The surface this binder covers on the CRISPR-associated exonuclease Cas4 from Pyrobaculum is a patch of strands bordered by loops and helices, with a mix of nonpolar, polar and charged side chains. The binder, a 90-residue minibinder, meets it mainly through its third and fourth helices. All structures and binding changes here are computed rather than measured.

Target sequence: MKHYLYCPGIIAAKRIGAEEPPAEYLSERRPLPPELAAGYRRVEAEVPLRRPSLRGVADYIAVDRWGGVVPIETKAGPGPPATPEIYQLAAYMWMAETRGPVRYGILIKDKPHTIPYTPDLAEALMTIIKNIAQIYAGRDPPYVTRRCAACGYARHCIYKNTRRA

Starting binder: MSEEAEKLKKEFERLFKKAKKSGSKEALKEVIKFMSENLDNEEFRDYLEYFFYKNSKKNKLAAILYAYFIEMLWDYNSDREKLKEYVESL

This is the structural model for those sequences.
């Protein structure tokens, strides 16, 4: 999900078996603020989630006093949630529906950000999932990033530095 | 429920219906501002939690407002000046 939103060409590289180069562990899961955790009936860490066509491990899954399920992701860096981070959390929200009703998720950067699980977000997520599956099936990616120099897949990417008019 | 909390509940419901009917960003901000100004009333906070529990799966506006409510509670619990700044930045 996050890789697709940076550049769909990353999905095509993964299709041919390219692996992301081992990064020094730059995006380690961070502990939850205790006061956030105290607002929920329970919180689990490193929770495997799966649905047809998608699987992953959520940093945290919380359960509120009403039985609502809340995925929580921690990310490095300040500033508002970036689009790839929002859709990564949306994927966890969609998968977490197998455990109970999902109304929102939390993305923690320098502070917590609450992302509502709206029908519009769910619909956009399904479109992205469909596009990813099509790239795995051999279709060309719909666009490529302008930031190939920052991409860990550039060495294996047949689309790198190809601008579209 | 106290007389003050009942008054807050009625005003919230009026503002919510107004925002749902108009769909405008200004009406949305009006609901957010009203919630932020009245978080010190515990019965009103409890009412809002139940309102969002009941409505956020069925109503897009309620889902959006729930997200703002959760974020405002964070600022309210940590620093009231931060809550004012948050609302002003919306």
């Amino acid at each position: 999900m996050k890789h697709y939103l940076y550049c769909p060409g990353i999905i095509a590289a993964k299709r041919i078996g390219a692996e992301e180069p081992p990064a020094e562990y730059l995006s380690e899961r961070r502990p939850l603020p205790p006061e956030l955790a105290a607002g929920y009936r329970r919180v689990e860490a490193e929770v495997p989630l799966r649905r047809p066509s998608l699987r992953g491990v959520a940093d945290y899954i919380a359960v509120d006093r009403w039985g609502g399920v809340v995925p929580i992701e921690t990310k490095a860096g300040p500033g508002p949630p970036a689009t790839p981070e929002i859709y990564q959390l949306a994927a966890y929200m969609w998968m977490a529906e197998t455990r109970g009703p999902v109304r929102y998720g939390i993305l923690i950067k320098d502070k917590p950000h609450t992302i509502p699980y709206t029908p519009d977000l769910a619909e956009a997520l399904m479109t992205i999932i469909k596009n990813i599956a099509q790239i795995y099936a051999g279709r060309d990616p719909p666009y490529v990033t302008r930031r190939c120099a920052a991409c860990g897949y550039a060495r294996h990417c047949i689309y790198k530095n190809t601008r579209r008019a | 429920m106290s007389e003050e909390a009942e008054k807050l509940k009625k005003e919230f419901e009026r503002l919510f219906k107004k925002a749902k009917k108009s769909g405008s960003k200004e009406a949305l901000k009006e609901v957010i501002k009203f919630m932020s100004e009245n978080l010190d009333n515990e019965e009103f906070r409890d009412y809002l939690e139940y309102f969002f529990y009941k409505n956020s799966k069925k109503n897009k506006l309620a889902a959006i407002l729930y997200a703002y409510f959760i974020e405002m509670l964070w600022d309210y619990n940590s620093d009231r000046e931060k809550l004012k700044e948050y609302v002003e930045s919306l």

Each variant makes one swap in the template, the best design so far.

## Position 63: alanine to threonine

Is A63T affinity-enhancing, affinity-reducing or affinity-neutral? It is predicted to be about neutral, so the template stays. In binder helix 4, Ala63 only grazes the target's Pro116 and Thr118. Threonine rests more fully against Thr118, but the closer contact brings no evident benefit.

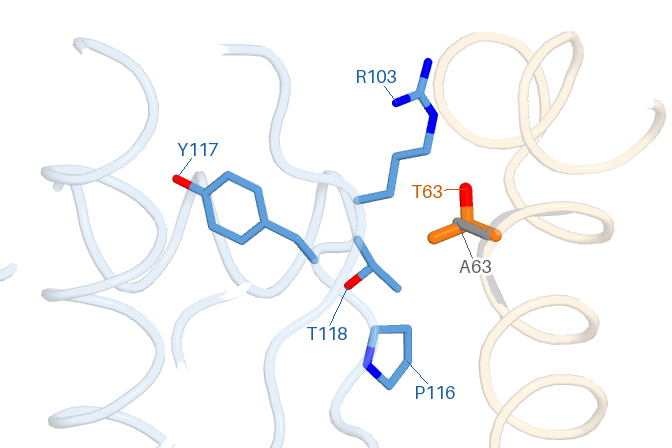
A63T, with the old side chain in gray, the new in orange, and target residues Arg103, Pro116, Tyr117 and Thr118 in blue. Throughout, dashed lines are the polar contacts of just the one model drawn; the text goes by what most predictions agree on, which may be fewer bonds.

## Position 71: glutamate to leucine

Does E71L tend to improve or spoil binding? It tends to spoil predicted binding and is dropped. Glu71, in binder helix 4, lies against the target's Thr114 and hydrogen-bonds to its backbone. Leucine's side chain cannot make that bond, a plausible cause of the loss, although the variant cannot be placed reliably.

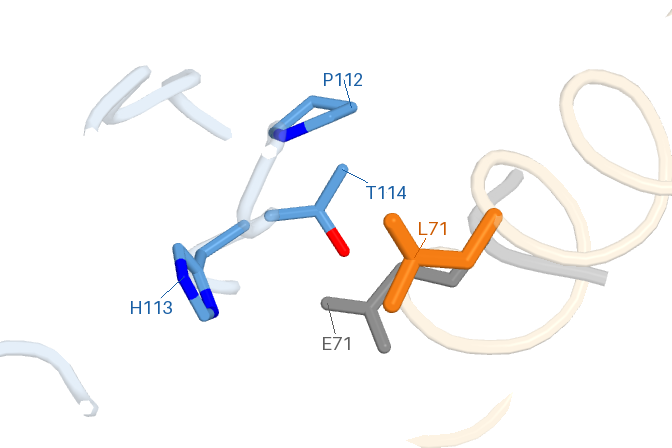
E71L beside target residues Pro112, His113 and Thr114.

## Position 49: glutamate to proline

Does the E49P variant represent an improvement in binding? No, it is a predicted regression. Glu49, in binder helix 3, forms a salt bridge with the target's Arg65. Proline removes the charge and tends to disrupt helices. Either could matter, but the modelled arrangement is too uncertain to tell.

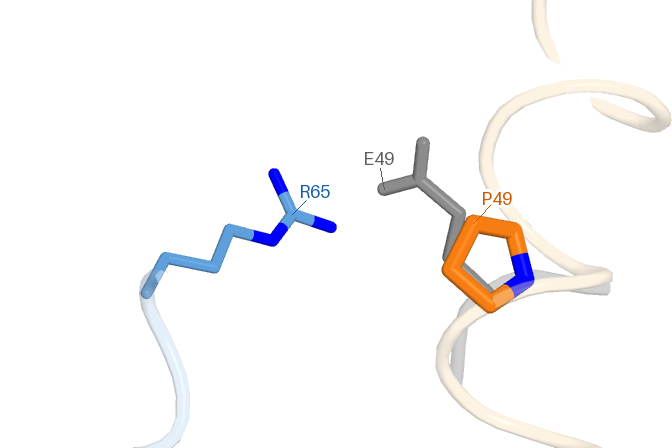
E49P laid onto the template's pose, near target Arg65.

## Position 60: lysine to asparagine

What happens to affinity when K60N enters the binder? Predicted affinity rises sharply, and this variant becomes the template. Lys60, in binder helix 4, forms a salt bridge with the target's Asp120. Asparagine instead nestles against target Pro119 and Asp120, hydrogen-bonding to both the backbone and the side chain of Asp120.

The short amide probably suits this target helix better than a long, flexible lysine. Elsewhere, binder Ala63 settles against target Thr118 and binder Glu71 gains a hydrogen bond to target Thr114, suggesting that helix 4 sits more snugly overall.

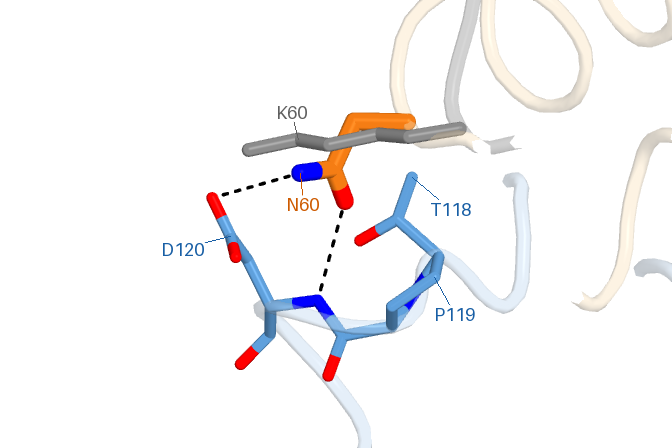
K60N with target residues Thr118, Pro119 and Asp120.

## Position 50: tyrosine to tryptophan

Were the binder to carry Y50W, how would it fare? It is expected to fare worse than the template. Tyr50, in binder helix 3, leans on the target's Trp66, whereas tryptophan finds no lasting contact with the target. The larger ring may be unable to adopt the same fit.

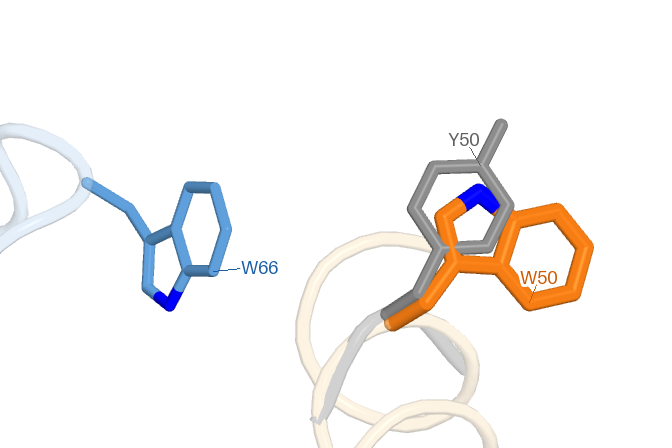
Y50W near target Trp66.

## Position 66: tyrosine to alanine

Does Y66A count as affinity-enhancing, affinity-reducing or affinity-neutral? It is computed to be strongly affinity-reducing. Tyr66, in binder helix 4, lies against the target's Arg103 and Tyr104. The alanine variant has no dependable placement, but removing the ring probably takes away important packing surface.

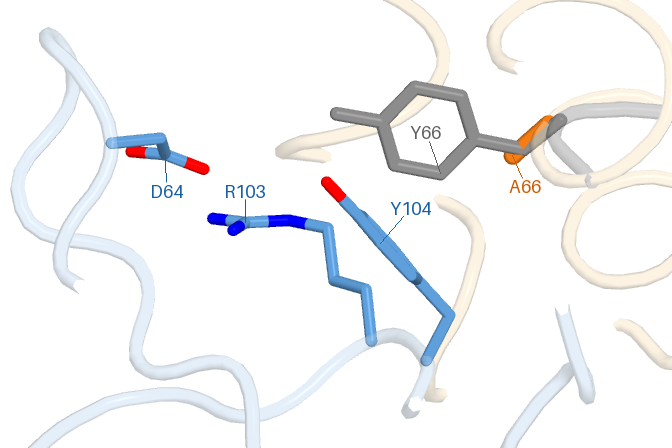
Y66A with target residues Asp64, Arg103 and Tyr104.

## Position 70: isoleucine to serine

Would you expect I70S to improve or spoil binding? It badly spoils predicted binding. Ile70, in binder helix 4, presses against the target's Tyr104, while serine contacts and hydrogen-bonds to target Thr114 instead.

Its neighbors shift too: binder Tyr66 loses target Arg103, and binder Glu71 loses contacts with Thr114. New contacts, including a salt bridge from binder Asp75 to target Lys111, do not compensate. Nonpolar bulk against Tyr104 seems to help hold the helix in position.

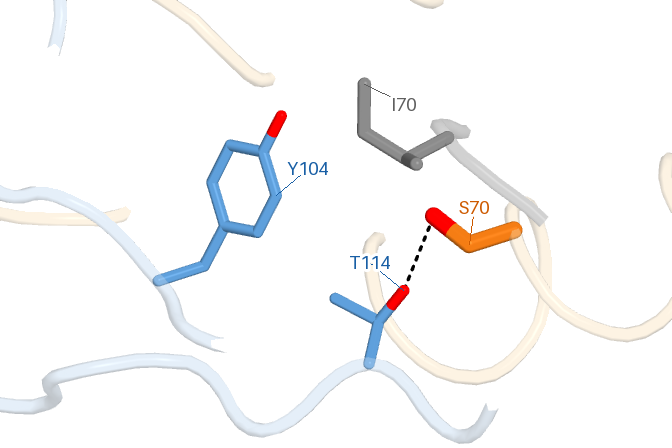
I70S with target residues Tyr104 and Thr114.

## Position 49: glutamate to serine

Is the E49S variant an improvement? No, it is a large regression in modelled binding. The binder's salt bridge to target Arg65 gives way to a glancing contact, and binder Glu71 loses a hydrogen bond to target Thr114. Since serine disturbs helices less than proline does, the two results point toward glutamate's charge and reach as the useful features.

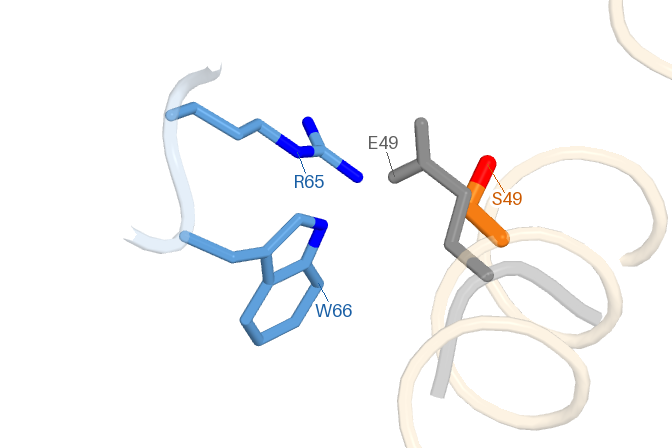
E49S beside target residues Arg65 and Trp66.

## Position 49: glutamate to lysine

How does affinity respond to E49K? Computed affinity falls, and the binder keeps Glu49. Lysine rests on the target's Trp66 but, being positive, cannot replace the salt bridge to target Arg65. Length alone appears insufficient, although that packing may explain why lysine costs less than serine.

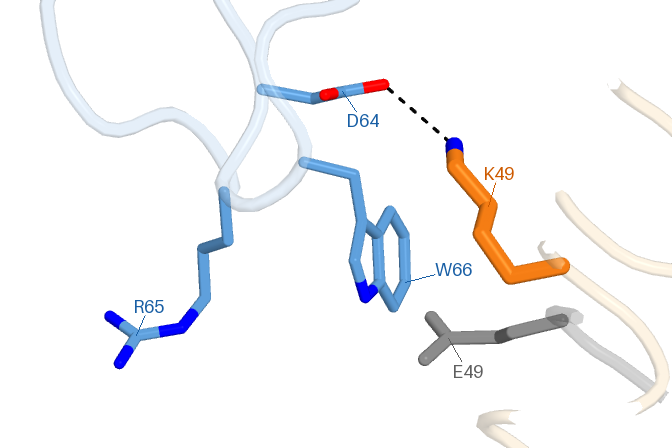
E49K with target residues Asp64, Arg65 and Trp66.

## Position 74: tryptophan to arginine

How would a binder carrying W74R compare with the template? It is predicted to bind better, so W74R joins K60N in the template. Trp74, in binder helix 4, sits against the target's Ile106 and Pro112. Arginine instead lies along target Leu36 and hydrogen-bonds to target Thr114.

A long side chain with a polar tip may suit this mixed surface by providing both packing and bonding. Meanwhile, binder Ile70 gains contact with Thr114, and binder Tyr50 loses contact with target Trp66.

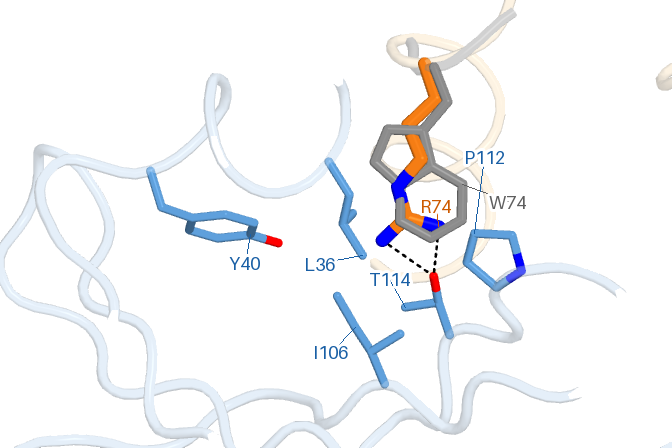
W74R among target residues Leu36, Tyr40, Ile106, Pro112 and Thr114.

## Position 57: lysine to isoleucine

Which describes K57I: affinity-enhancing, affinity-reducing or affinity-neutral? The prediction is roughly neutral, and the swap is not kept. Lys57, in the binder loop between helices 3 and 4, forms a salt bridge with target Glu97 and touches target Arg103. Isoleucine retains only the Arg103 contact, suggesting that this salt bridge is dispensable.

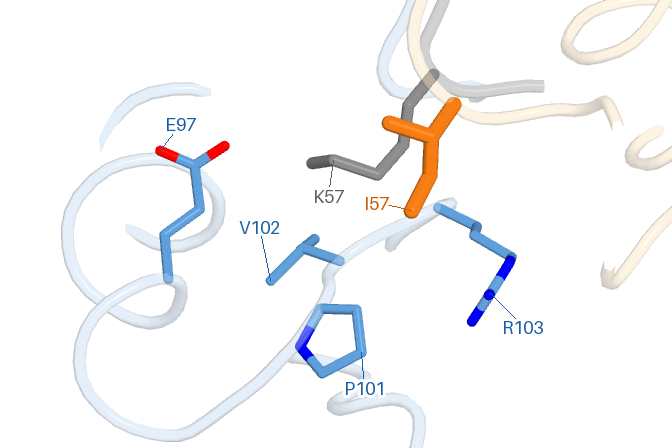
K57I with target residues Glu97, Pro101, Val102 and Arg103.

## Position 71: glutamate to threonine

Can you say whether E71T improves or spoils binding? It seems to do neither in the model, so the binder keeps Glu71. Threonine gives up glutamate's packing and backbone bond at target Thr114 but still hydrogen-bonds to that residue. Taken with the leucine result, this suggests that hydrogen bonding matters more here than negative charge.

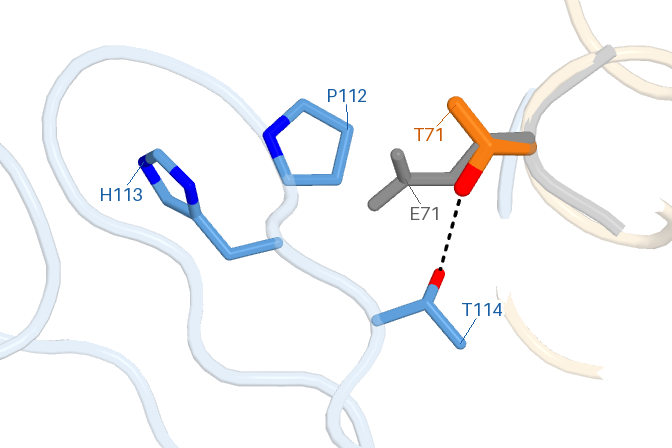
E71T beside target residues Pro112, His113 and Thr114.

## Position 63: alanine to valine

Does A63V represent a gain in binding? No, predicted binding is far worse. Binder Ala63 contacts target Thr118, while valine also reaches target Pro116 and Tyr117. However, binder Asn60 loses its packing against target Asp120, so valine may unseat that neighbor. Size alone cannot be the reason, because similarly sized threonine is tolerated, albeit in the earlier template with Lys60.

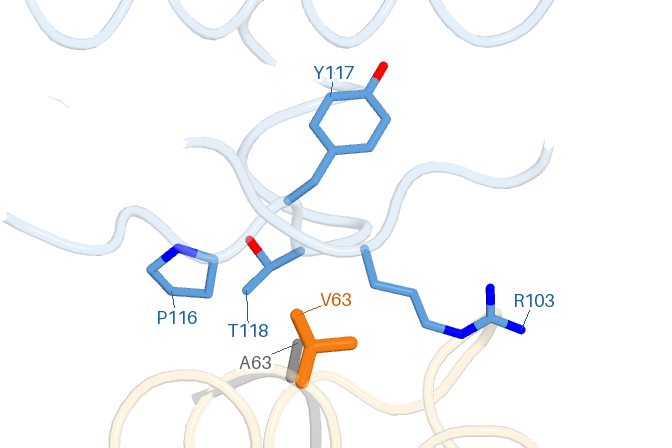
A63V with target residues Arg103, Pro116, Tyr117 and Thr118.

## Position 59: asparagine to histidine

What happens to affinity when N59H is introduced? Predicted affinity holds about steady, and the template is unchanged. At this binder loop position, asparagine and histidine both merely brush the target's Pro119, so there is probably little to gain or lose.

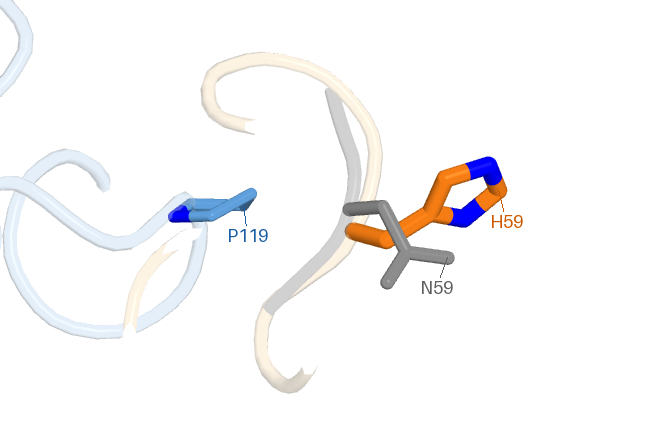
N59H near target Pro119.

## Position 52: phenylalanine to tryptophan

Were the binder to carry F52W, where would it stand? Its expected binding is on par with the template, which stays. Either ring, in binder helix 3, only skims the target's Arg103. Binder Ser56 gains packing and a hydrogen bond with Arg103, while binder Glu49 loses its salt bridge to target Arg65. These changes may offset each other.

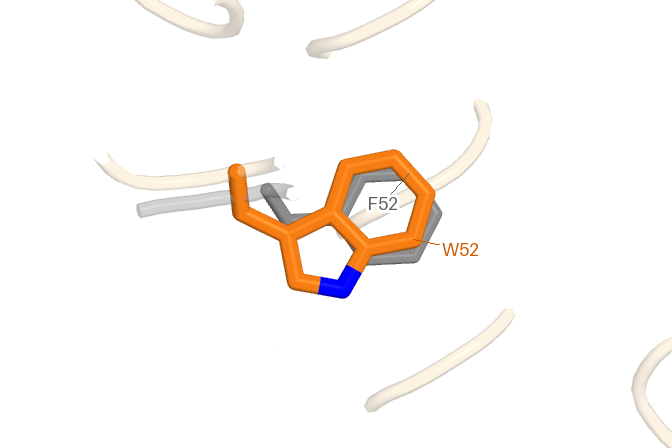
F52W, with no target residue close enough to be drawn.

## Position 66: tyrosine to phenylalanine

How would you categorize Y66F: affinity-enhancing, affinity-reducing or affinity-neutral? It is predicted to be affinity-enhancing and is carried forward. Like tyrosine, binder Phe66 lies against the target's Arg103 and Tyr104. Together with the alanine result, this suggests that the ring matters and the hydroxyl is unnecessary.

Binder Tyr53 gains contact with target Gly68, while binder Glu49 approaches the like-charged target Asp64. These mixed changes do not clearly explain the gain.

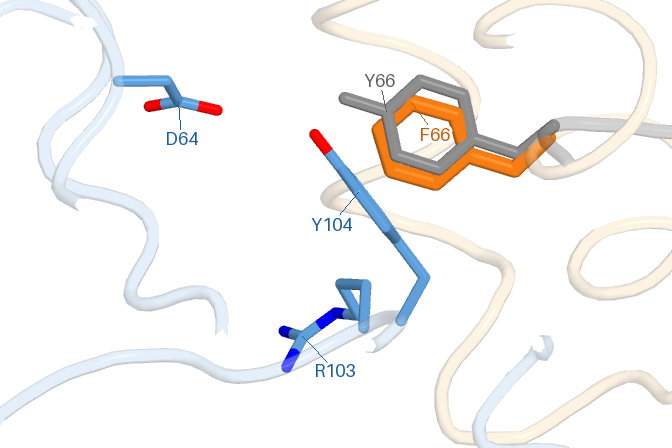
Y66F with target residues Asp64, Arg103 and Tyr104.

## What this target wants from a binder

The best design carries K60N, W74R and Y66F. It is predicted to bind far better than the starting binder, and its interface is modelled with confidence.

Final binder: MSEEAEKLKKEFERLFKKAKKSGSKEALKEVIKFMSENLDNEEFRDYLEYFFYKNSKKNNLAAILFAYFIEMLRDYNSDREKLKEYVESL

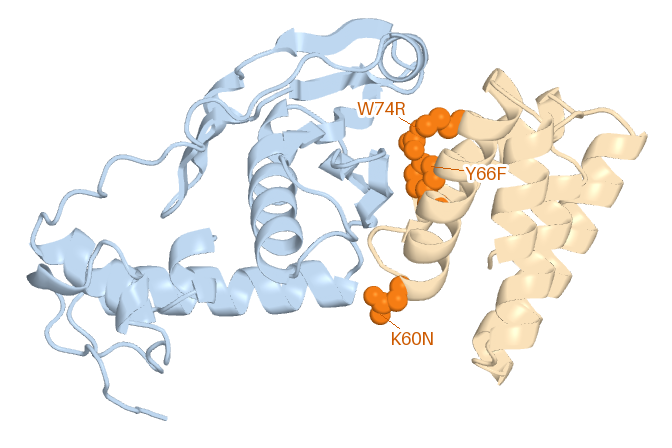
The whole final complex, with the target in pale blue, the binder in pale orange and the side chains that differ from the start as orange spheres.

Along binder helix 4, the predictions favor a nonpolar center flanked by hydrogen bonds. Phenylalanine at 66 and isoleucine at 70 cover target Tyr104. On one side, asparagine at 60 bonds to target Asp120, with a small alanine nearby at 63. On the other, arginine at 74 and glutamate or threonine at 71 bond to target Thr114.

Along binder helix 3, they favor glutamate at 49, facing target Arg65, and tyrosine at 50, which touches target Trp66 again in the final complex. Binder Asp46 also pairs with Arg65, and binder Tyr53 contacts target Asp64, Trp66, Gly68 and Arg103, though no variant tests either position. Binder positions 52, 57 and 59 tolerate the swaps tried.

The predictions argue against shrinking binder residues 66 or 70 to alanine or serine respectively, replacing glutamate at 49, or introducing tryptophan at 50, valine at 63 or leucine at 71.